# Exploring a nanobody's interface with a CRP-like cAMP-binding protein

Our target is a CRP-like cAMP-binding protein from Novispirillum itersonii: MRPYSDTPSTFERIGPRQYRVREGICLFREGQPGTGAFLIESGRVELTRKIRGSQTLLAVAGPGELIGEMALIDGEPRSATAITTVETILRAIPARDFCSQLQQLDPMTRMILRKMTRLVRRANDTLIFNPSTGQNDVNQ

Here is our starting nanobody, numbered sequentially along its chain: QVQLQESGGGLVQAGGSLRLSCAVSGISANELLTYWYRQAPGKQRELVAIIDEDGIIIYADSAKGRFTISRDNTKNTVYLQMDNLKPEDTAVYYCNAKREDDSYWGQGTQVTVSS

Co-folded model of the target and the binder:
């Protein structure tokens, strides 16, 4: 029988798809495939991207905000790394549930969402090419 | 009876890769909240990554952007793909799975990364 770990929970299930997450936890990383999105119920998440070896802040997400949706909308890898900066309560939305809801939208709305996602990714790429002049307020 | 069996550990040179497996029996792996932990000699056990029943994945800092958790429901197995391994990744790796109030542990698999 192994001894119990008494390490404090860094990730705790507190309800259906609802999690309490400690400060400093990586929810997803830039370049990884998207497995779901998160609705922030309380707390704070920073979205960052690696530019020339340094992590650059792209956005901060707080209560009521959805993160991680871009990879689910366009099927491209995660555009940013998401890290909690305080204890955060999240509701997870698995990719299959999110994509099921996307399929219920009319084709025009889906096209608009994909276009907006591409515009945000392109704006983030512009910051990389021209960092000395870039101020970028786009979310994920 | 639910059982977890880790495999895939071993000795590897720095910069190499390993894939650890946590084979699940007695229950479907997609009904479990599954964790990978590691414990280096003289250190406390630390979380590496989590995959929940619906495939939601969360990584702890110890994964260092080099590890990927996944699940194959047809093989009833949870994996930890470890790339660009460093000597600091040397540890016994454990899978732990939870369903409601029940918690299950594997025996662990040793990973040793030589310089």
């Amino acid at each position: 029988m192994r001894p119990y770990s008494d390490t404090p929970s860094t990730f705790e299930r507190i309800g259906p798809r609802q999690y309490r997450v400690r400060e400093g936890i990586c929810l997803f990383r830039e370049g990884q495939p998207g497995t779901g999105a998160f609705l922030i119920e309380s707390g704070r998440v920073e979205l960052t991207r690696k530019i020339r070896g340094s992590q650059t802040l792209l956005a901060v997400a707080g209560p009521g905000e959805l993160i991680g949706e871009m990879a689910l909308i366009d099927g491209e890898p995660r555009s940013a790394t998401a890290i909690t900066t305080v204890e955060t309560i999240l509701r997870a939305i698995p990719a299959r549930d999110f994509c099921s809801q996307l399929q219920q939208l009319d084709p025009m709305t889906r096209m608009i969402l994909r276009k907006m996602t591409r515009l945000v990714r392109r704006a983030n790429d512009t910051l990389i090419f021209n960092p000395s002049t870039g101020q970028n307020d786009v979310n994920q | 009876q639910v059982q977890l069996q880790e495999s895939g550990g071993g000795l590897v040179q720095a910069g190499g890769s390993l894939r650890l497996s946590c084979a699940v029996s007695g229950i479907s792996a997609n009904e479990l909240l599954t964790y990978w932990y590691r414990q280096a000699p003289g250190k406390q056990r630390e979380l590496v990554a989590i995959i929940d029943e619906d495939g939601i994945i969360i990584y702890a800092d110890s994964a260092k952007g080099r590890f990927t958790i996944s699940r194959d429901n047809t093989k009833n197995t949870v994996y930890l793909q470890m790339d660009n391994l460093k000597p600091e990744d040397t540890a016994v790796y454990y899978c732990n799975a939870k369903r409601e109030d029940d918690s299950y542990w594997g025996q662990g698999t040793q990973v040793t990364v030589s310089s």

Every structure and outcome that follows is a computed prediction, not a measurement.

## 1. I57->P

We begin with I57->P, in the binder's CDR2 loop, where the isoleucine rests against the target's T35. The predicted binding call is a loss. The variant cannot be placed reliably, perhaps because proline restricts the backbone and removes its amide hydrogen. The starting design remains our incumbent, the best so far and the one we build on.

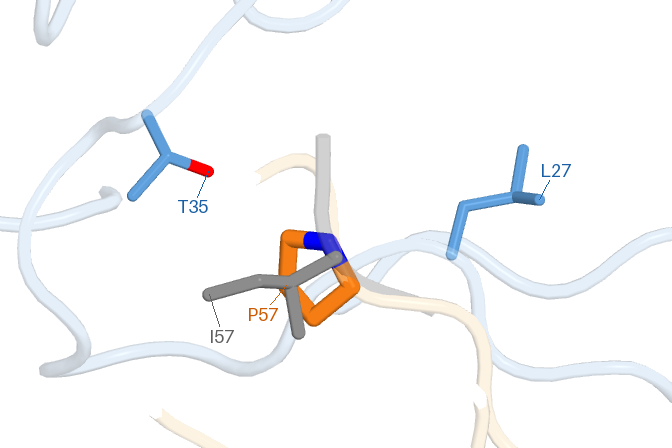
I57->P near target L27 and T35, with the old side chain gray, the new one orange and the target's residues blue. Dashes in these pictures mark polar contacts in a single prediction; the text goes by what most predictions agree on, which may be fewer bonds.

## 2. D54->Y

Next, D54->Y replaces an aspartate that forms salt bridges with target R17 and R96 and touches P94. The predicted binding outlook is likely neutral, so the incumbent stays. Tyrosine gives up the salt bridges and lies against R17 and P94, which suggests that ring packing can make up for lost charge pairing.

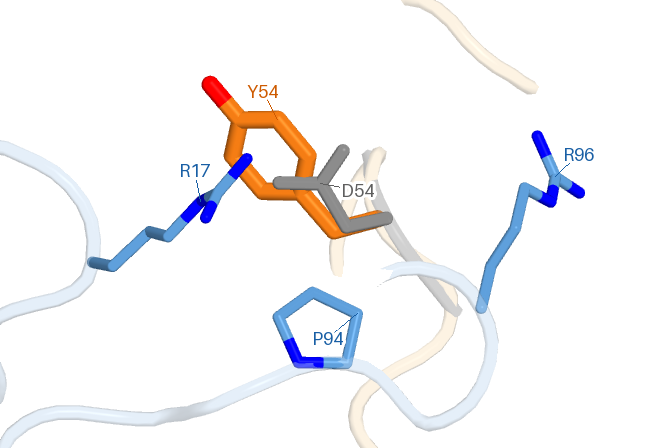
D54->Y beside target R17, P94 and R96.

## 3. L33->D

Over in CDR1, L33->D changes a leucine that leans on the target's R13. This variant's affinity is estimated to be lower than the incumbent's. You might expect a salt bridge, but no dependable complex emerges. Arginine also has a nonpolar stem, and leucine may suit that surface better.

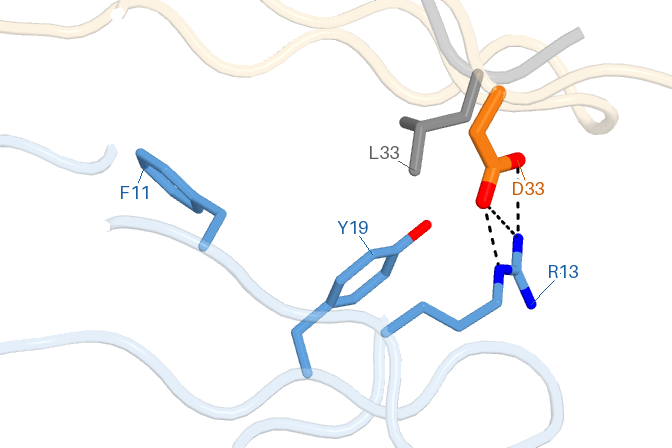
L33->D with target F11, R13 and Y19.

## 4. I50->Q

Back in CDR2, I50->Q alters the isoleucine that meets the target's F11. For this binder, the predicted association is disfavored relative to the incumbent. Its placement is uncertain, but a polar amide is plausibly a poor partner for a phenyl ring that offers little to hydrogen-bond with.

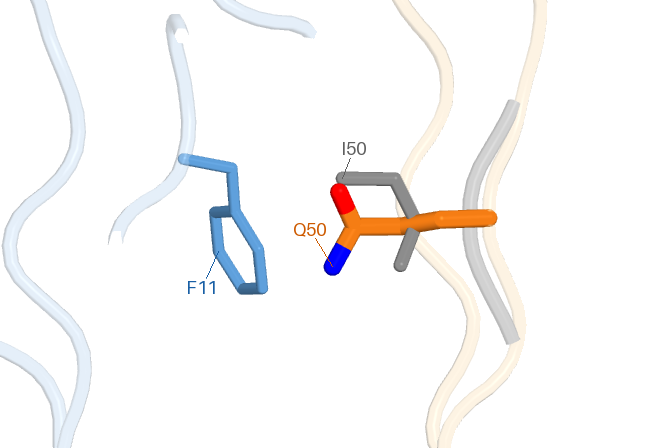
I50->Q next to target F11.

## 5. D54->Q

Now D54->Q puts a neutral amide where aspartate pairs with target R17 and R96 and contacts P94. With the incumbent as the baseline, this lowers predicted affinity. We get no trustworthy arrangement to inspect. Since tyrosine is tolerated, losing the charge cannot be the whole story; glutamine may lose it without supplying a ring's packing.

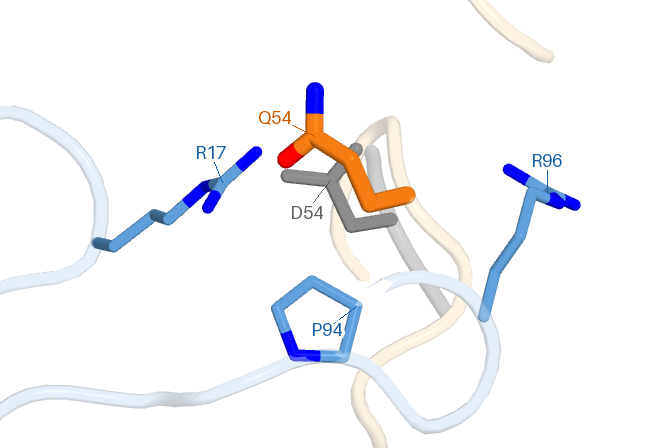
D54->Q among target R17, P94 and R96.

## 6. I50->V and D54->W

This step makes two substitutions. I50->V trims the side chain facing target F11, while D54->W replaces the aspartate engaging target R17, R96 and P94. Their predicted status is affinity retained, and we keep the incumbent. Valine still reaches F11, and tryptophan sits against R17 and P94, much as tyrosine does. Each may be harmless, or their effects may cancel.

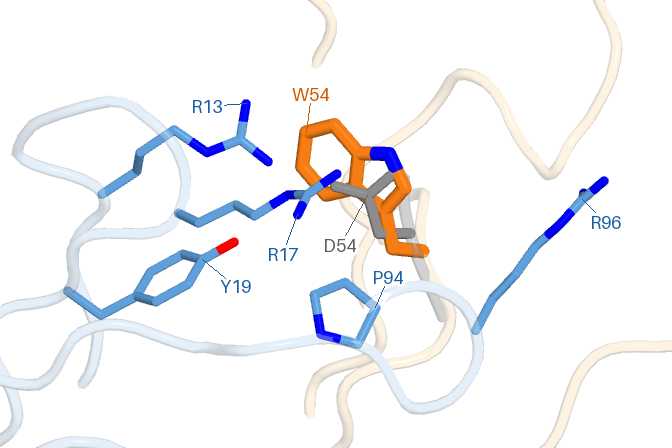
D54->W with target R13, R17, Y19, P94 and R96.

## 7. I58->A

Consider I58->A, which cuts back a CDR2 isoleucine touching the target's F11, L27 and F38. The predicted binding call is a large gain, and this becomes our incumbent.

Alanine keeps only the F11 contact, but the binder shifts. Its Y35 now hydrogen-bonds to the backbone of target F11, and its F67 backbone to target R29, while its I56 leaves target P94. The likely lesson is that a side chain can look well packed and still hold the binder out of a better position.

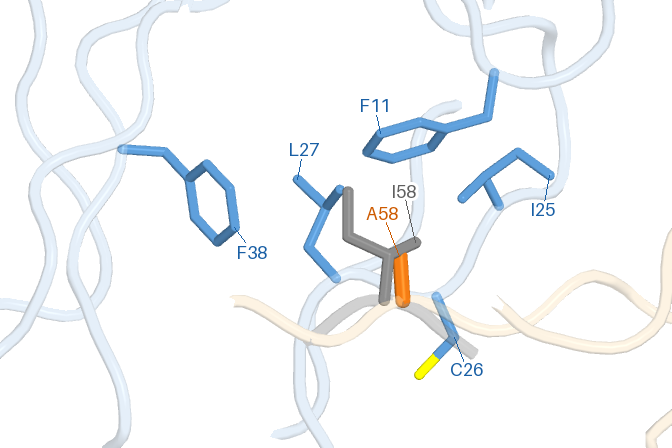
I58->A with target F11, I25, C26, L27 and F38.

## 8. I50->L and D54->M

From there, I50->L reshapes the side chain against target F11, and D54->M replaces an aspartate currently paired with target R17 and touching P94. The predicted outlook is strongly negative. The complex is too uncertain to read. Leucine's branching may fit poorly, or methionine may suffer from having neither charge nor ring; we cannot separate the two.

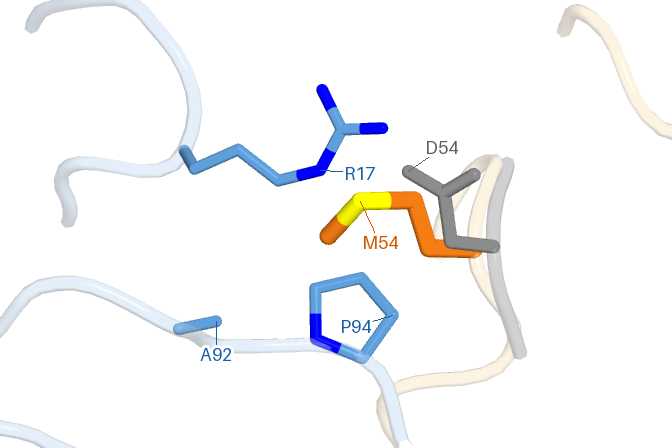
D54->M laid onto the earlier design's pose, near target R17, A92 and P94.

## 9. I50->A

With I50->A, we reduce that same isoleucine on target F11 to a methyl side chain. The variant's affinity is estimated to be higher than the incumbent's, so we carry it forward. Alanine still touches F11, and the contacts alone don't explain the gain. Possibly the ring needs room more than it needs extra hydrophobic surface.

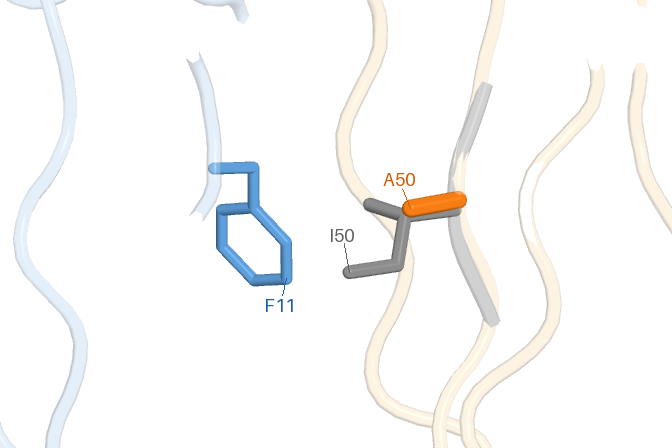
I50->A facing target F11.

## 10. D52->L

Now take D52->L, at a CDR2 aspartate that hydrogen-bonds to the target's Y19. The predicted association is strongly disfavored relative to the incumbent, and no clear binding geometry appears. Leucine is branched much like aspartate but its side chain cannot accept a hydrogen bond, so that polar link probably matters.

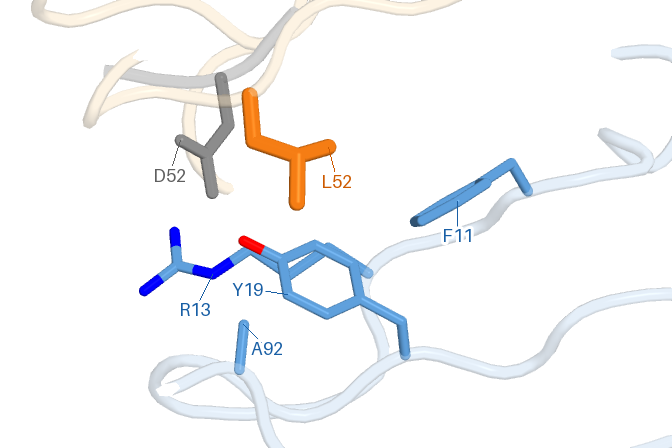
D52->L with target F11, R13, Y19 and A92.

## 11. I57->P

We return to I57->P, now that the isoleucine only grazes target C26, L27 and T35. Against the incumbent, it sharply lowers predicted affinity. Again the binder finds no convincing placement. With so little side-chain contact to lose, the likelier trouble is proline's effect on the CDR2 backbone.

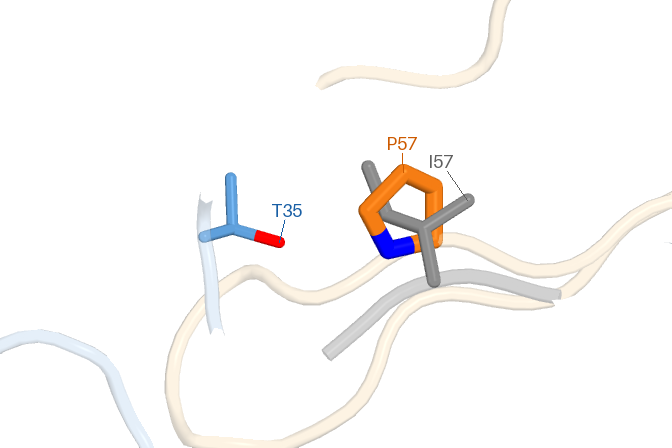
I57->P overlaid on the earlier design's pose, beside target T35.

## 12. G55->S and Y59->E

Here we pair G55->S with Y59->E. The glycine's backbone hydrogen-bonds to target T35. The tyrosine lies against target R29 and shares a backbone-to-backbone hydrogen bond with target C26. The predicted status is affinity improved, and both substitutions join the incumbent.

Those backbone bonds survive, and E59 forms a salt bridge with R29. The binder's framework D61 also pairs with R29 and touches target I83, while binder F67 loses its bond to R29. Surrounding that arginine with negative charge is an appealing explanation, though serine may contribute too.

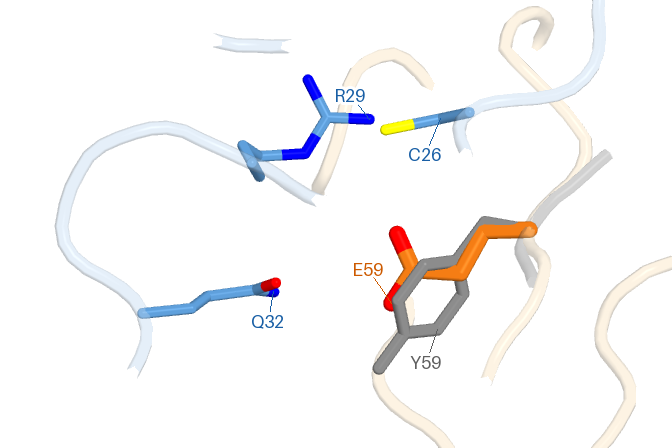
Y59->E near target C26, R29 and Q32.

## 13. A50->L and D54->E

Next, A50->L enlarges the side chain on target F11, and D54->E lengthens the acid that bridges to target R17 and R96 and touches P94. The predicted binding call is a loss. Leucine still meets F11, but glutamate keeps only P94, even as binder I56 and E59 add packing with target G36 and C26, respectively. The longer acid may misplace its charge, leucine may crowd F11, or both.

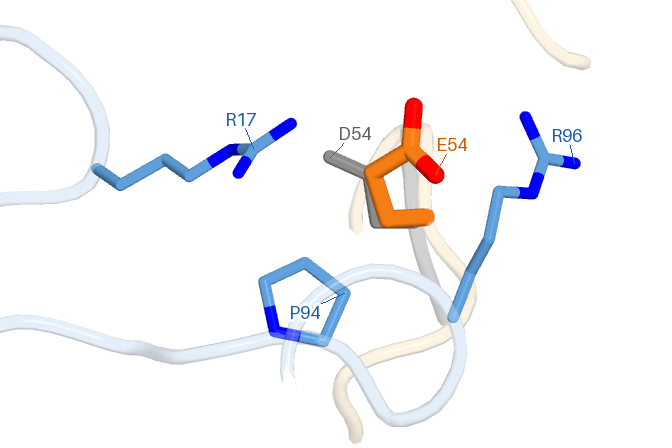
D54->E beside target R17, P94 and R96.

## 14. Y35->N and I56->V

Y35->N replaces the CDR1 tyrosine that rests on target F11 and bonds to its backbone. Alongside it, I56->V shortens a side chain touching target F38 and A92. The predicted outlook is strongly negative.

Asparagine makes no consistent contact, whereas valine keeps its partners and adds target P94. Binder L33 picks up F11, and binder S55 loses its bond to target T35. I would suspect the missing tyrosine, since asparagine has far less reach, but neither substitution is tested alone.

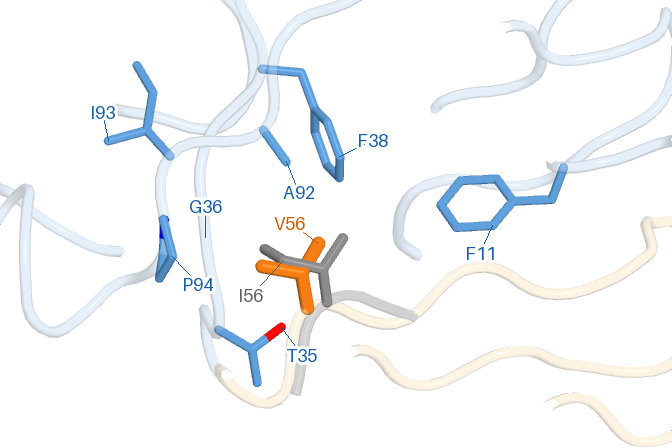
I56->V with target residues including T35, F38, A92 and P94.

## 15. A50->I and E59->Y

Now A50->I and E59->Y restore two starting residues. The alanine touches target F11, and the glutamate pairs with target R29 while its backbone bonds to C26. This variant's affinity is estimated to be far lower than the incumbent's.

The F11 and C26 contacts persist, but tyrosine merely leans on R29. Binder D61 lets go of target R29 and I83, and binder F67 regains its bond to R29. That fits a role for the acidic pair, although added bulk at position 50 probably costs something as well.

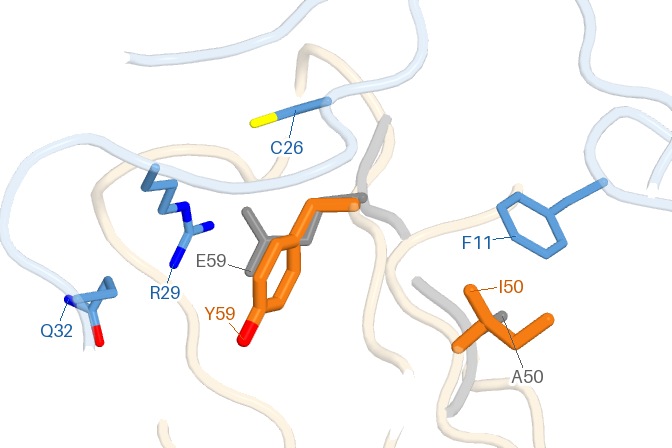
E59->Y and A50->I with target F11, C26, R29 and Q32.

## 16. D52->L

We revisit D52->L on the present incumbent, where aspartate still hydrogen-bonds to target Y19. The predicted association is strongly disfavored. This time we can see leucine lying against target F11 and Y19, without the hydrogen bond. Binder A50 loses F11 and binder S55 loses target T35. Extra packing by the binder's I56 and E59 apparently cannot compensate.

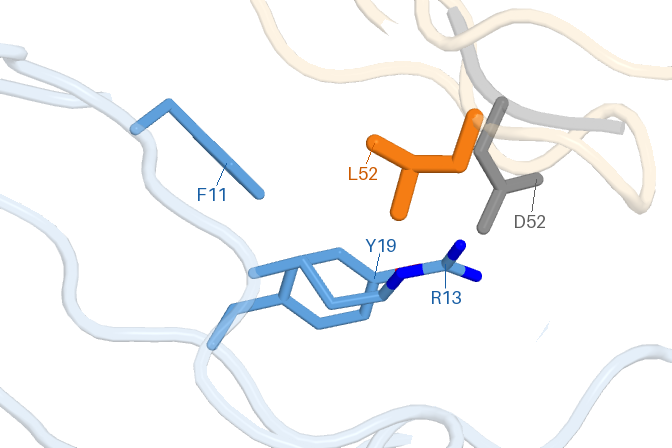
D52->L beside target F11, R13 and Y19.

## 17. A58->Y

A58->Y puts an aromatic ring where alanine touches the target's F11. With the incumbent as the baseline, it greatly lowers predicted affinity. There is no reliable complex to examine, but crowding would make sense, given that alanine also outperforms isoleucine here.

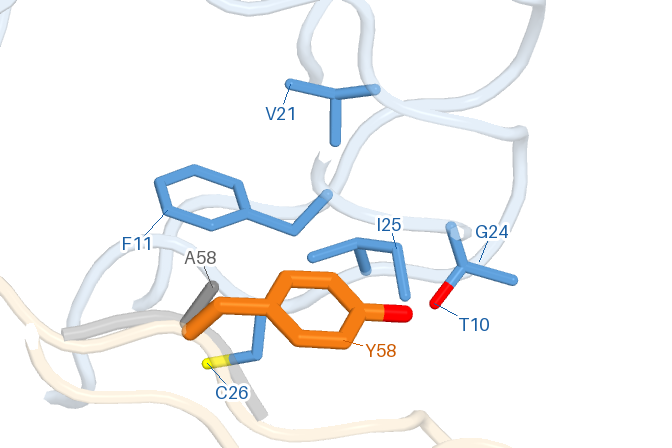
A58->Y laid onto the earlier design's pose, with target T10, F11, V21, G24, I25 and C26.

## 18. E53->W and A58->Q

E53->W replaces a CDR2 glutamate salt-bridged to target R13, while A58->Q changes the alanine against target F11. The predicted status is affinity greatly diminished versus the incumbent. The binding arrangement is unresolved. Tryptophan cannot form that salt bridge, and glutamine brings polar bulk to a seemingly tight spot, so either could be responsible.

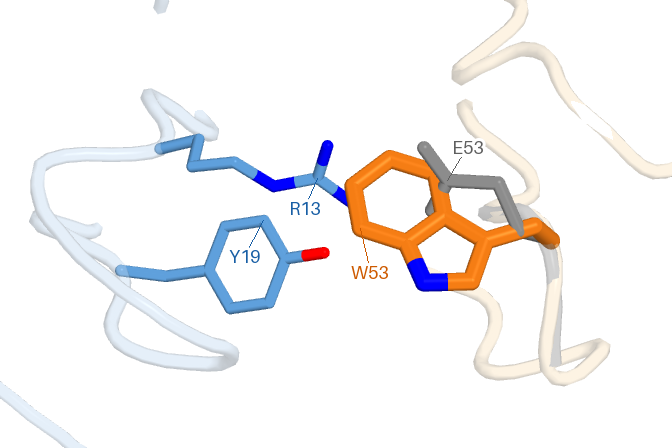
E53->W overlaid on the earlier design's pose, near target R13 and Y19.

## What this target wants

Our best design comes from step 12 and carries I50->A, G55->S, I58->A and Y59->E. It is predicted to bind far better than the start, with a confidently modelled interface.

Here is its sequence: QVQLQESGGGLVQAGGSLRLSCAVSGISANELLTYWYRQAPGKQRELVAAIDEDSIIAEADSAKGRFTISRDNTKNTVYLQMDNLKPEDTAVYYCNAKREDDSYWGQGTQVTVSS

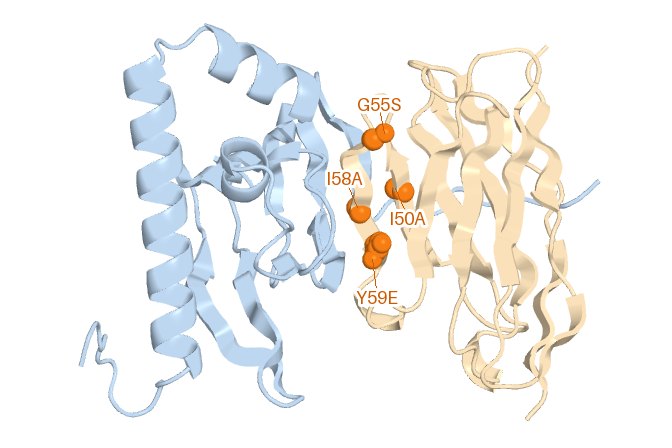
The final complex, with the target pale blue, the binder pale orange and side chains that differ from the start as orange spheres.

So what do the predictions favor? First, give the target's F11 room. Alanine at binder positions 58 and 50 has our clearest support, since each helps as a single substitution. Around them, binder Y35 reaches F11 and its backbone, L33 lies on target R13, and I56 covers target F38 and A92.

Second, the predictions favor acidic side chains of suitable length. Binder D52 hydrogen-bonds to target Y19, E53 pairs with target R13, D54 with target R17 and R96, and E59 and D61 with target R29. The case for positions 53 and 59 rests on combined substitutions, and position 54 also tolerates an aromatic ring in the starting design.

Finally, the predictions favor preserving the CDR2 backbone, which bonds to target T35 and C26 from positions 55 and 59. In the binder, they argue against proline at 57, bulk at 58, glutamine at 50 or 54, aspartate at 33 and leucine at 52. Less directly, they also warn against leucine at 50 and against giving up the tyrosine at 35.